# Reading a minibinder interface on a tRNA methyltransferase

The target is tRNA (guanine-N(7)-)-methyltransferase from Planctomycetota: MVQPGKIEREFGVPFPGRVLAPERWTNTALKNLPQDRPLDWQAVFGRRAPVVLELGCGNGRFLIGSALQRPDYDHVGIDALPIVVRYAVKRANERGLKNVRFAVAEALQFLQRLVPPHSVREVHLYHPQPYDDPAEAHRRLVTPRFLALVHRALEPGGLFVVQTDNKEYWRYMQRVIPALFEFQEHEGAWPDAPLGRTRREIIARRRGYRIFRGTGTPRTDHSDEAIEQLLERLPAPAFRTRGKPTGRR

The starting design is a 93-residue minibinder: MLTEEELEKKIEKVKEILKPRLYKELKGFIEDEESIEEIIDMAAEDYIFYAIATMNMSREETIKKIMDKFGIDEEKAKKMYEDQVENKRLLEE

Co-folded model of the target and the binder:
């Protein structure tokens, strides 16, 4: 008789799926990324399916949950830190998943060199680092160039999903995302995960932080030249965060 | 919830466990007490991977080292080792 497997918990919230016996584990690592060509999603997954990409996969909670709930979608998660990717891979392997892969990659390089144009159904960005230290503000991922690369990655009618608990970053996102996307705010928790899609969201909810969520579909009327002109006019993410009012209004 | 002083003590313990480079890379994950256990587990899994793949350490040496370095009890350390060996084998095919 097959044992049903163990449910893990994060902050009292069930982590998606059950930890299976080792003989049922799979391999979800995406290694040996090509150096001279984009990935071929059908070759990676062994089938044609809509692709969900998460930039900054963390411990894998969102992408693993999505892969379990949507077995007819293929899922790719990246993170720049090998230790983070290995941790997410282990958790996905333990759930016997075949429709998810995790790779070590920098987001801009991955989008530019490895994602075939217009090949991804969904791009997800949850809680990008705001970098409260002004000396590190240049590391903020959401920039005009980043948005152009997400626009290029998405298929027609594809979806860009963004979430943050940083109000200044959200204001910046509201200013720049609409240039390339039909963008709108999403009210309340996502229906698939009312207690939180990611570990950071669960923590933010427990702390009572406001969470800002948005979705966008790529605008279809931009030439390459029009996009380049937009990028030149759009501001960099130079906002300050964690600052108290300076006494000026 | 921890006082600021209590949290700082736990963070200093994490710094003692991690190498400076690894701490720098993982400090963005340290948000509260609940995150510290996951960071320790993540670091212990990384250590096991390195011990098996690069240092060619025995099972007994590895388990004792992660108990001593990460403060993980023997039962948990054995389970982490066995799970990581299986995951590493899968990653290598």
């Amino acid at each position: 008789m097959v044992q049903p497997g163990k449910i893990e918990r994060e902050f009292g919230v069930p982590f998606p799926g059950r930890v299976l016996a080792p003989e049922r584990w799979t391999n979800t690592a995406l290694k040996n990324l090509p150096q001279d060509r984009p990935l071929d999603w059908q070759a990676v997954f062994g089938r044609r399916a809509p692709v969900v990409l998460e930039l900054g996969c963390g411990n894998g909670r969102f992408l693993i949950g999505s892969a379990l709930q949507r077995p007819d979608y293929d899922h790719v998660g990246i993170d720049a830190l090998p230790i983070v990717v290995r941790y997410a891979v282990k958790r996905a392997n333990e759930r016997g998943l075949k429709n998810v892969r995790f790779a070590v990659a920098e987001a801009l390089q991955f989008l530019q060199r490895l994602v075939p144009p217009h090949s991804v159904r969904e791009v997800h960005l949850y809680h990008p680092q705001p970098y409260d230290d002004p000396a590190e503000a240049h590391r903020r991922l959401v920039t005009p160039r980043f948005l152009a690369l997400v626009h290029r990655a998405l298929e027609p009618g594809g979806l860009f999903v963004v979430q943050t608990d940083n109000k200044e970053y959200w204001r910046y996102m509201q200013r720049v995302i609409p240039a390339l996307f039909e963008f709108q705010e999403h009210e309340g928790a996502w229906p698939d995960a009312p207690l939180g899609r990611t570990r950071r969201e669960i923590i933010a909810r427990r702390r009572g932080y406001r969470i800002f969520r948005g979705t966008g579909t790529p605008r279809t009327d931009h030439s390459d030249e029009a996009i380049e002109q937009l990028l030149e006019r759009l501001p960099a993410p130079a906002f300050r965060t964690r600052g108290k009012p300076t006494g000026r209004r | 919830m921890l006082t600021e002083e209590e949290l700082e003590k736990k963070i200093e313990k994490v710094k003692e466990i991690l190498k400076p480079r690894l701490y720098k890379e993982l400090k963005g994950f340290i948000e509260d007490e609940e995150s510290i256990e996951e960071i320790i587990d993540m670091a212990a899994e990384d250590y096991i991977f390195y011990a098996i793949a690069t240092m060619n350490m025995s099972r007994e040496e590895t388990i004792k080292k992660i108990m001593d370095k990460f403060g993980i009890d023997e039962e948990k350390a054995k389970k982490m080792y066995e799970d990581q060996v299986e995951n590493k084998r899968l990653l290598e095919e």

The site is largely helical and rich in positive charge. Binder helix 2 lies against the target's hydrophobic L81, I83 and V84, and the acidic loop after it meets target R200 and R207. Helix 3 runs past target R199, Y87, K90 and R86, while helix 5 covers target W25 and its surroundings.

Every structure and every verdict on binding here comes from calculation, with no experiment behind it. Each trial modifies the best design so far, called the parent.

## Helix 2 and helix 5

Problem 1. What happens with G28Y in binder helix 2 and D83M in helix 5?

Solution. Predicted binding is reduced. Where G28 only grazes target Q129, tyrosine rests against target Q129 and Y131 and hydrogen-bonds to E136. Methionine removes a negative charge near target E94, keeps W25, and exchanges K90 for V2. Elsewhere, binder E25 gains a salt bridge to target R139, while binder N87 loses its hydrogen bond to target N93. These mostly attractive changes do not explain the result.

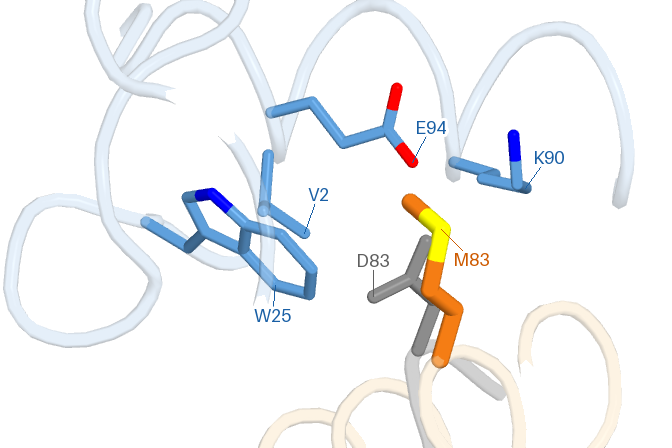
D83M with target V2, W25, K90 and E94, showing the old side chain in gray, the new in orange and the target's residues in blue. Only one of the repeated predictions is pictured each time, with dashes for its possible hydrogen bonds; a bond that most other predictions lack is treated as absent in the text.

Problem 2. How does the design respond to L22T and L26E, both in helix 2?

Solution. The modelled interface deteriorates sharply, and the binder can no longer be placed reliably. In the parent, both leucines lean on target I83. A small polar threonine and a charged glutamate probably make poor partners for that hydrophobic side chain.

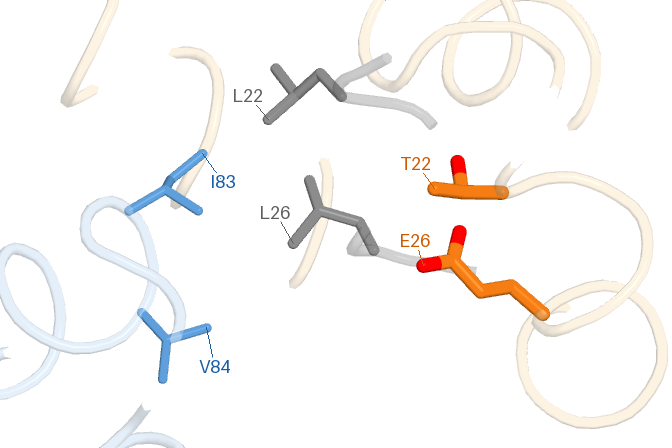
L22T and L26E, overlaid on the parent's pose beside target I83 and V84.

Problem 3. What about L26V in helix 2 with N87G in helix 5?

Solution. This pair is strongly disfavored by the calculation, which leaves its position on the target uncertain. Binder L26 originally touches target I83, and binder N87 lies against target W25 and K90 while hydrogen-bonding to N93. Valine has less reach and glycine has no side chain. Both also tend to form helices less readily, so contact or helix stability could be at fault.

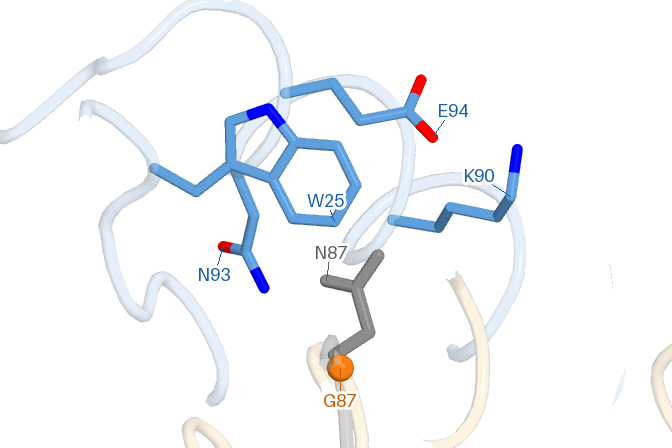
N87G with target W25, K90, N93 and E94.

## The acidic side chains

Problem 4. Suppose helix 3 takes E45K and helix 5 takes E86D. What follows?

Solution. Computed binding goes down steeply, with no trustworthy arrangement to inspect. The parent's E45 touches target Y87 and forms a salt bridge with K90, so lysine plausibly turns attraction into repulsion. The shorter aspartate at binder position 86 may also fall short of target P22 and W25.

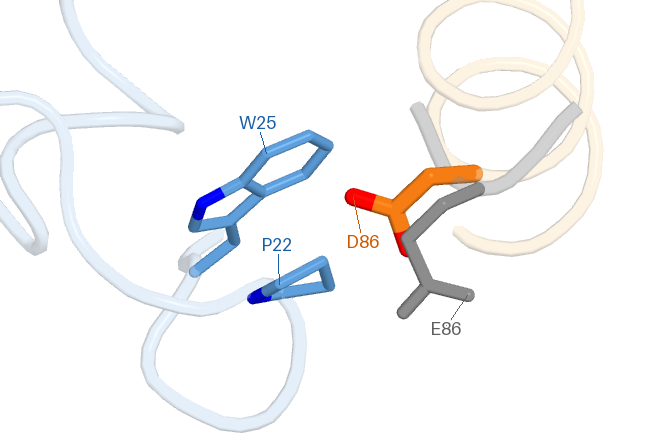
E86D, overlaid on the parent's pose beside target P22 and W25.

Problem 5. Where do E31Y in the loop and D83L in helix 5 lead?

Solution. The variant comes out far behind in the prediction, and its docking is unresolved. Tyrosine cannot reproduce the salt bridge from binder E31 to target R200, even if it could keep the contact with I203. Leucine removes the charge near target E94, but any benefit from that is evidently outweighed.

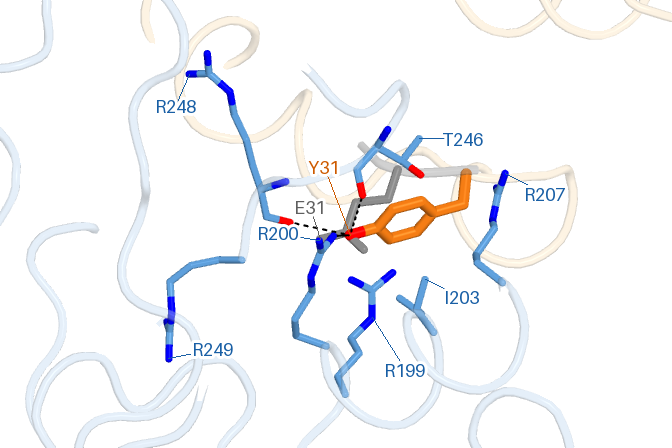
E31Y with target R199, R200, I203 and R207 among the residues drawn.

## The ends of helices 5 and 2

Problem 6. What do N87F and L91Y, both in helix 5, do to the design?

Solution. The modelled interface improves, and this variant becomes the parent. Binder F87 gives up the asparagine's contacts with target W25 and N93, settling against R86, V89 and K90. Binder Y91 keeps the leucine's contact with target A29, reaches K31 and R86, and adds a backbone hydrogen bond with K31. Binder E34 loses its salt bridge to target R206. Aromatic rings can lie along the long side chains of lysine and arginine, which may explain the gain, though neither substitution is tested alone.

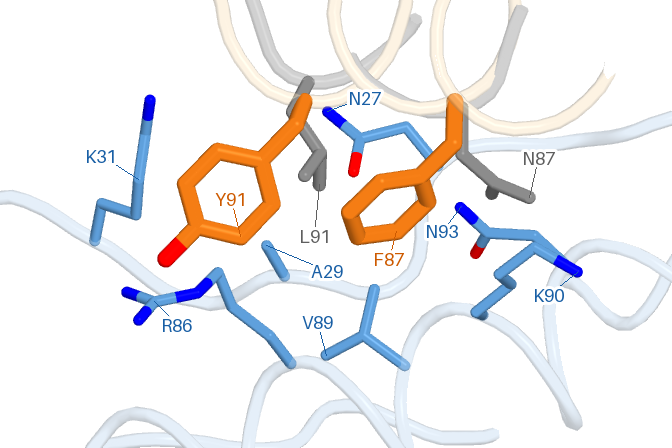
N87F and L91Y with target N27, A29, K31, R86, V89, K90 and N93.

Problem 7. How do G28P and F29M in helix 2 fare?

Solution. Predicted binding is improved, so both are carried into the new parent. Binder position 28 exchanges a glancing contact with target R200 for one with Q129. Binder F29 only brushes target V84 by now, and methionine finds no consistent partner. The hydrogen bond from binder S35 to target R199 also disappears. The contacts leave this gain unexplained.

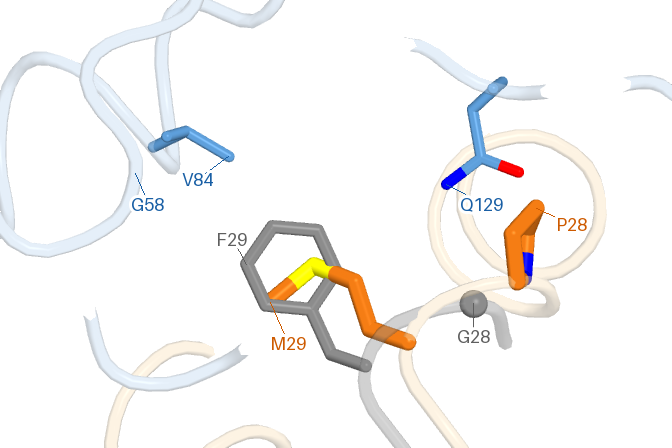
G28P and F29M with target G58, V84 and Q129.

## Along the helical faces

Problem 8. What is the effect of E25G in helix 2 with E45Q in helix 3?

Solution. Predicted binding is essentially unchanged, and the parent stays. Glycine loses the salt bridge to target R139 and most of the contact with L81. Glutamine still lies against target Y87 and K90, but without the salt bridges to K90 and R91. Binder E38 picks up target R91 and sits more closely against N59, perhaps compensating.

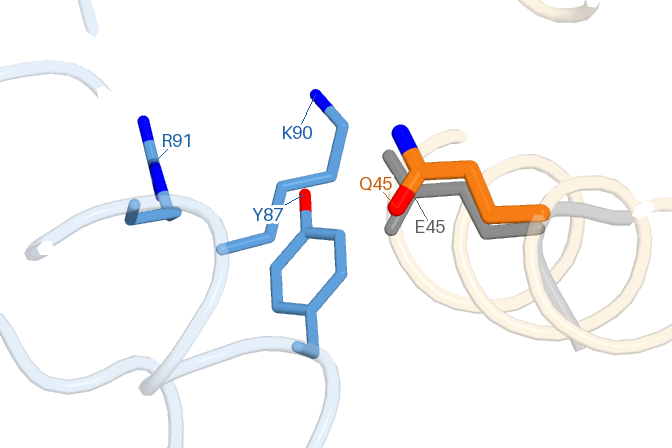
E45Q with target Y87, K90 and R91.

Problem 9. And if E25G is paired with E86V in helix 5?

Solution. The calculation finds little difference, and neither substitution is kept. The bridge to target R139 goes again, while valine preserves the glutamate's contacts with target P22 and W25. Binder M29 now touches target R199, and binder E38 hydrogen-bonds to target Y87. Neither replaced charge appears essential.

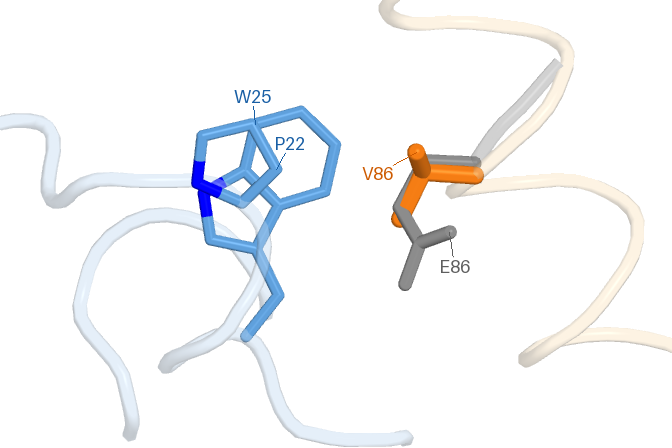
E86V with target P22 and W25.

Problem 10. What comes of L26V in helix 2 with Y91R in helix 5?

Solution. Computed binding goes down a long way. Valine loses the leucine's light touch on target L81 and V84. Arginine merely skims target N27 and K31, whereas tyrosine nestles among A29, K31, R86 and V89. Binder F87 also leaves target R86 and V89, and binder Y50 loses its hydrogen bond to target R86. A positive charge in this basic patch may unsettle the whole aromatic cluster, although L26V also appears in an earlier large loss.

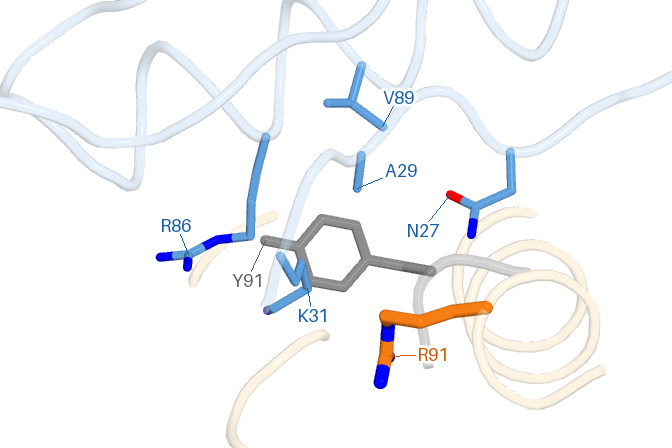
Y91R with target N27, A29, K31, R86 and V89.

## Helix 3, the loop and the target's W25 patch

Problem 11. How does E34Q in helix 3 combine with D83W in helix 5?

Solution. The modelled interface deteriorates greatly. Glutamine stays against target F11 and hydrogen-bonds to its backbone, replacing a backbone hydrogen bond with R199. Tryptophan keeps target W25, spreads over M1, V19 and K90, and hydrogen-bonds to E94. However, binder Y50 loses target R86, and binder E86 loses target P22. The bulky ring may win its contacts at the expense of others.

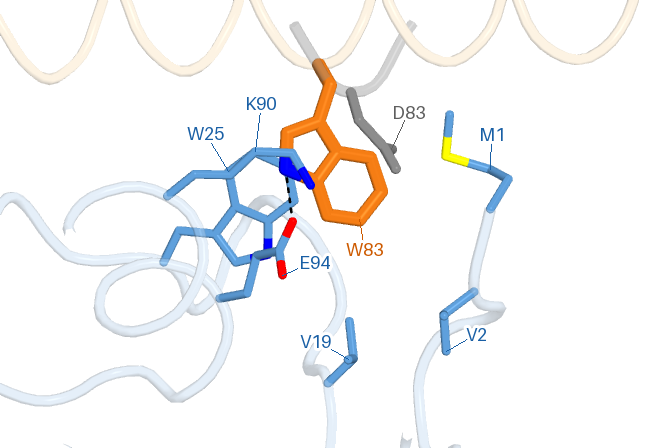
D83W with target M1, V2, V19, W25, K90 and E94.

Problem 12. What if E34Q comes with D83R instead?

Solution. This pair is also heavily disfavored by the calculation. Arginine forms a salt bridge with target E94 but sits near the positive K90. Binder Q34 again trades its bond with target R199 for one with F11, and binder D32 loses its bridge to target R207. Since both trials share E34Q, position 83 cannot be assigned the blame.

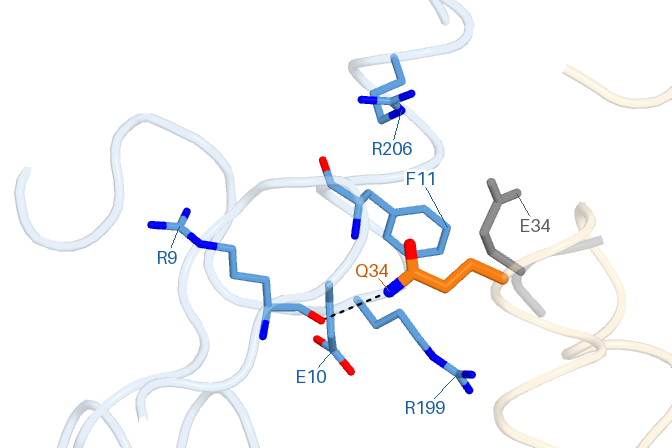
E34Q with target R9, E10, F11, R199 and R206.

Problem 13. What results from E45A in helix 3 and E86L in helix 5?

Solution. The variant comes out behind in the prediction. Leucine retains target P22 and W25, but alanine lets go of Y87, K90 and R91, and binder M42 loses target V84. New salt bridges elsewhere do not make up the difference. Set beside the tolerated E45Q, this suggests that reach matters more than negative charge at binder position 45.

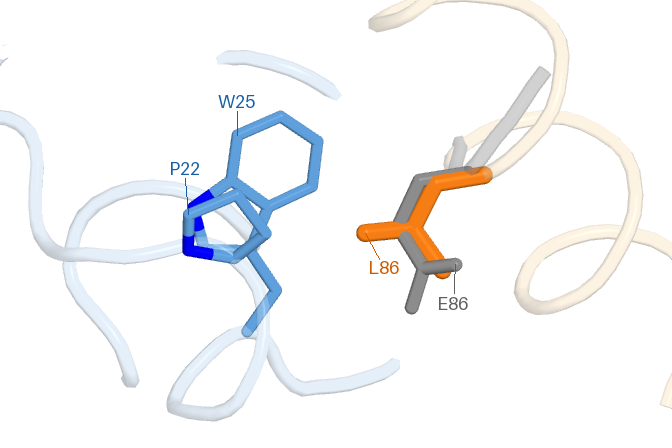
E86L with target P22 and W25.

Problem 14. How do L26A in helix 2 and E31D in the loop compare with the parent?

Solution. Predicted binding is reduced. Alanine makes no lasting contact with the target. Aspartate keeps the salt bridge to target R207 but loses the backbone hydrogen bond there and the bridge to R200, plausibly because it is shorter. Binder E38 and M42 also slip away from target Y87 and V84, respectively.

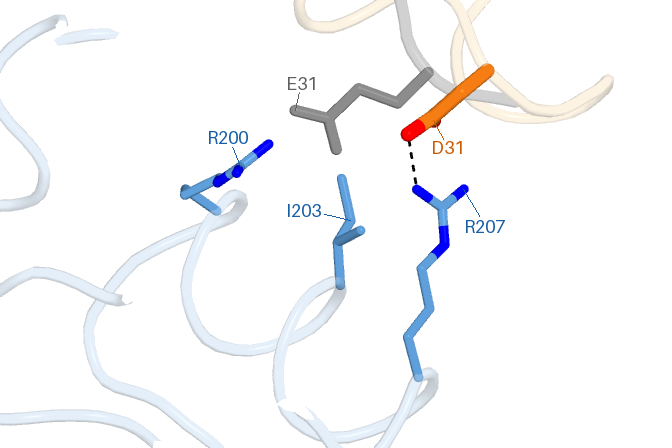
E31D with target R200, I203 and R207.

## The whole interface

The best design in the prediction adds G28P, F29M, N87F and L91Y to the start and has a confidently modelled interface: MLTEEELEKKIEKVKEILKPRLYKELKPMIEDEESIEEIIDMAAEDYIFYAIATMNMSREETIKKIMDKFGIDEEKAKKMYEDQVEFKRLYEE

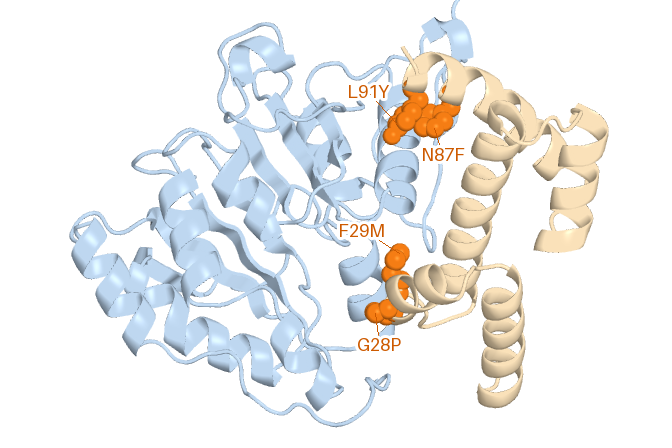
The final complex, with the target in pale blue, the binder in pale orange and the side chains that differ from the start as orange spheres.

The predictions favor acidic side chains facing the target's arginines, with binder E31, D32, E38 and D46 engaging the group of target R200, R207, R199 and R86. They also favor hydrophobic cover near target I83 and V84, from binder L22, L26 and M42, and aromatic rings around target R86, where binder F87 and Y91 join F49 and Y50. Binder position 45 appears to suit glutamate or glutamine, while E25 and E86 can give up their charge. P28 and M29 are favored together for reasons the contacts do not reveal.

On the binder, the calculations argue against shrinking or charging L26, replacing E31 or E34, and putting a positive charge at 45 or 91. Every variant replacing D83 also falls behind, despite that aspartate's closeness to target E94. Because all substitutions come in pairs, each of these preferences remains an inference.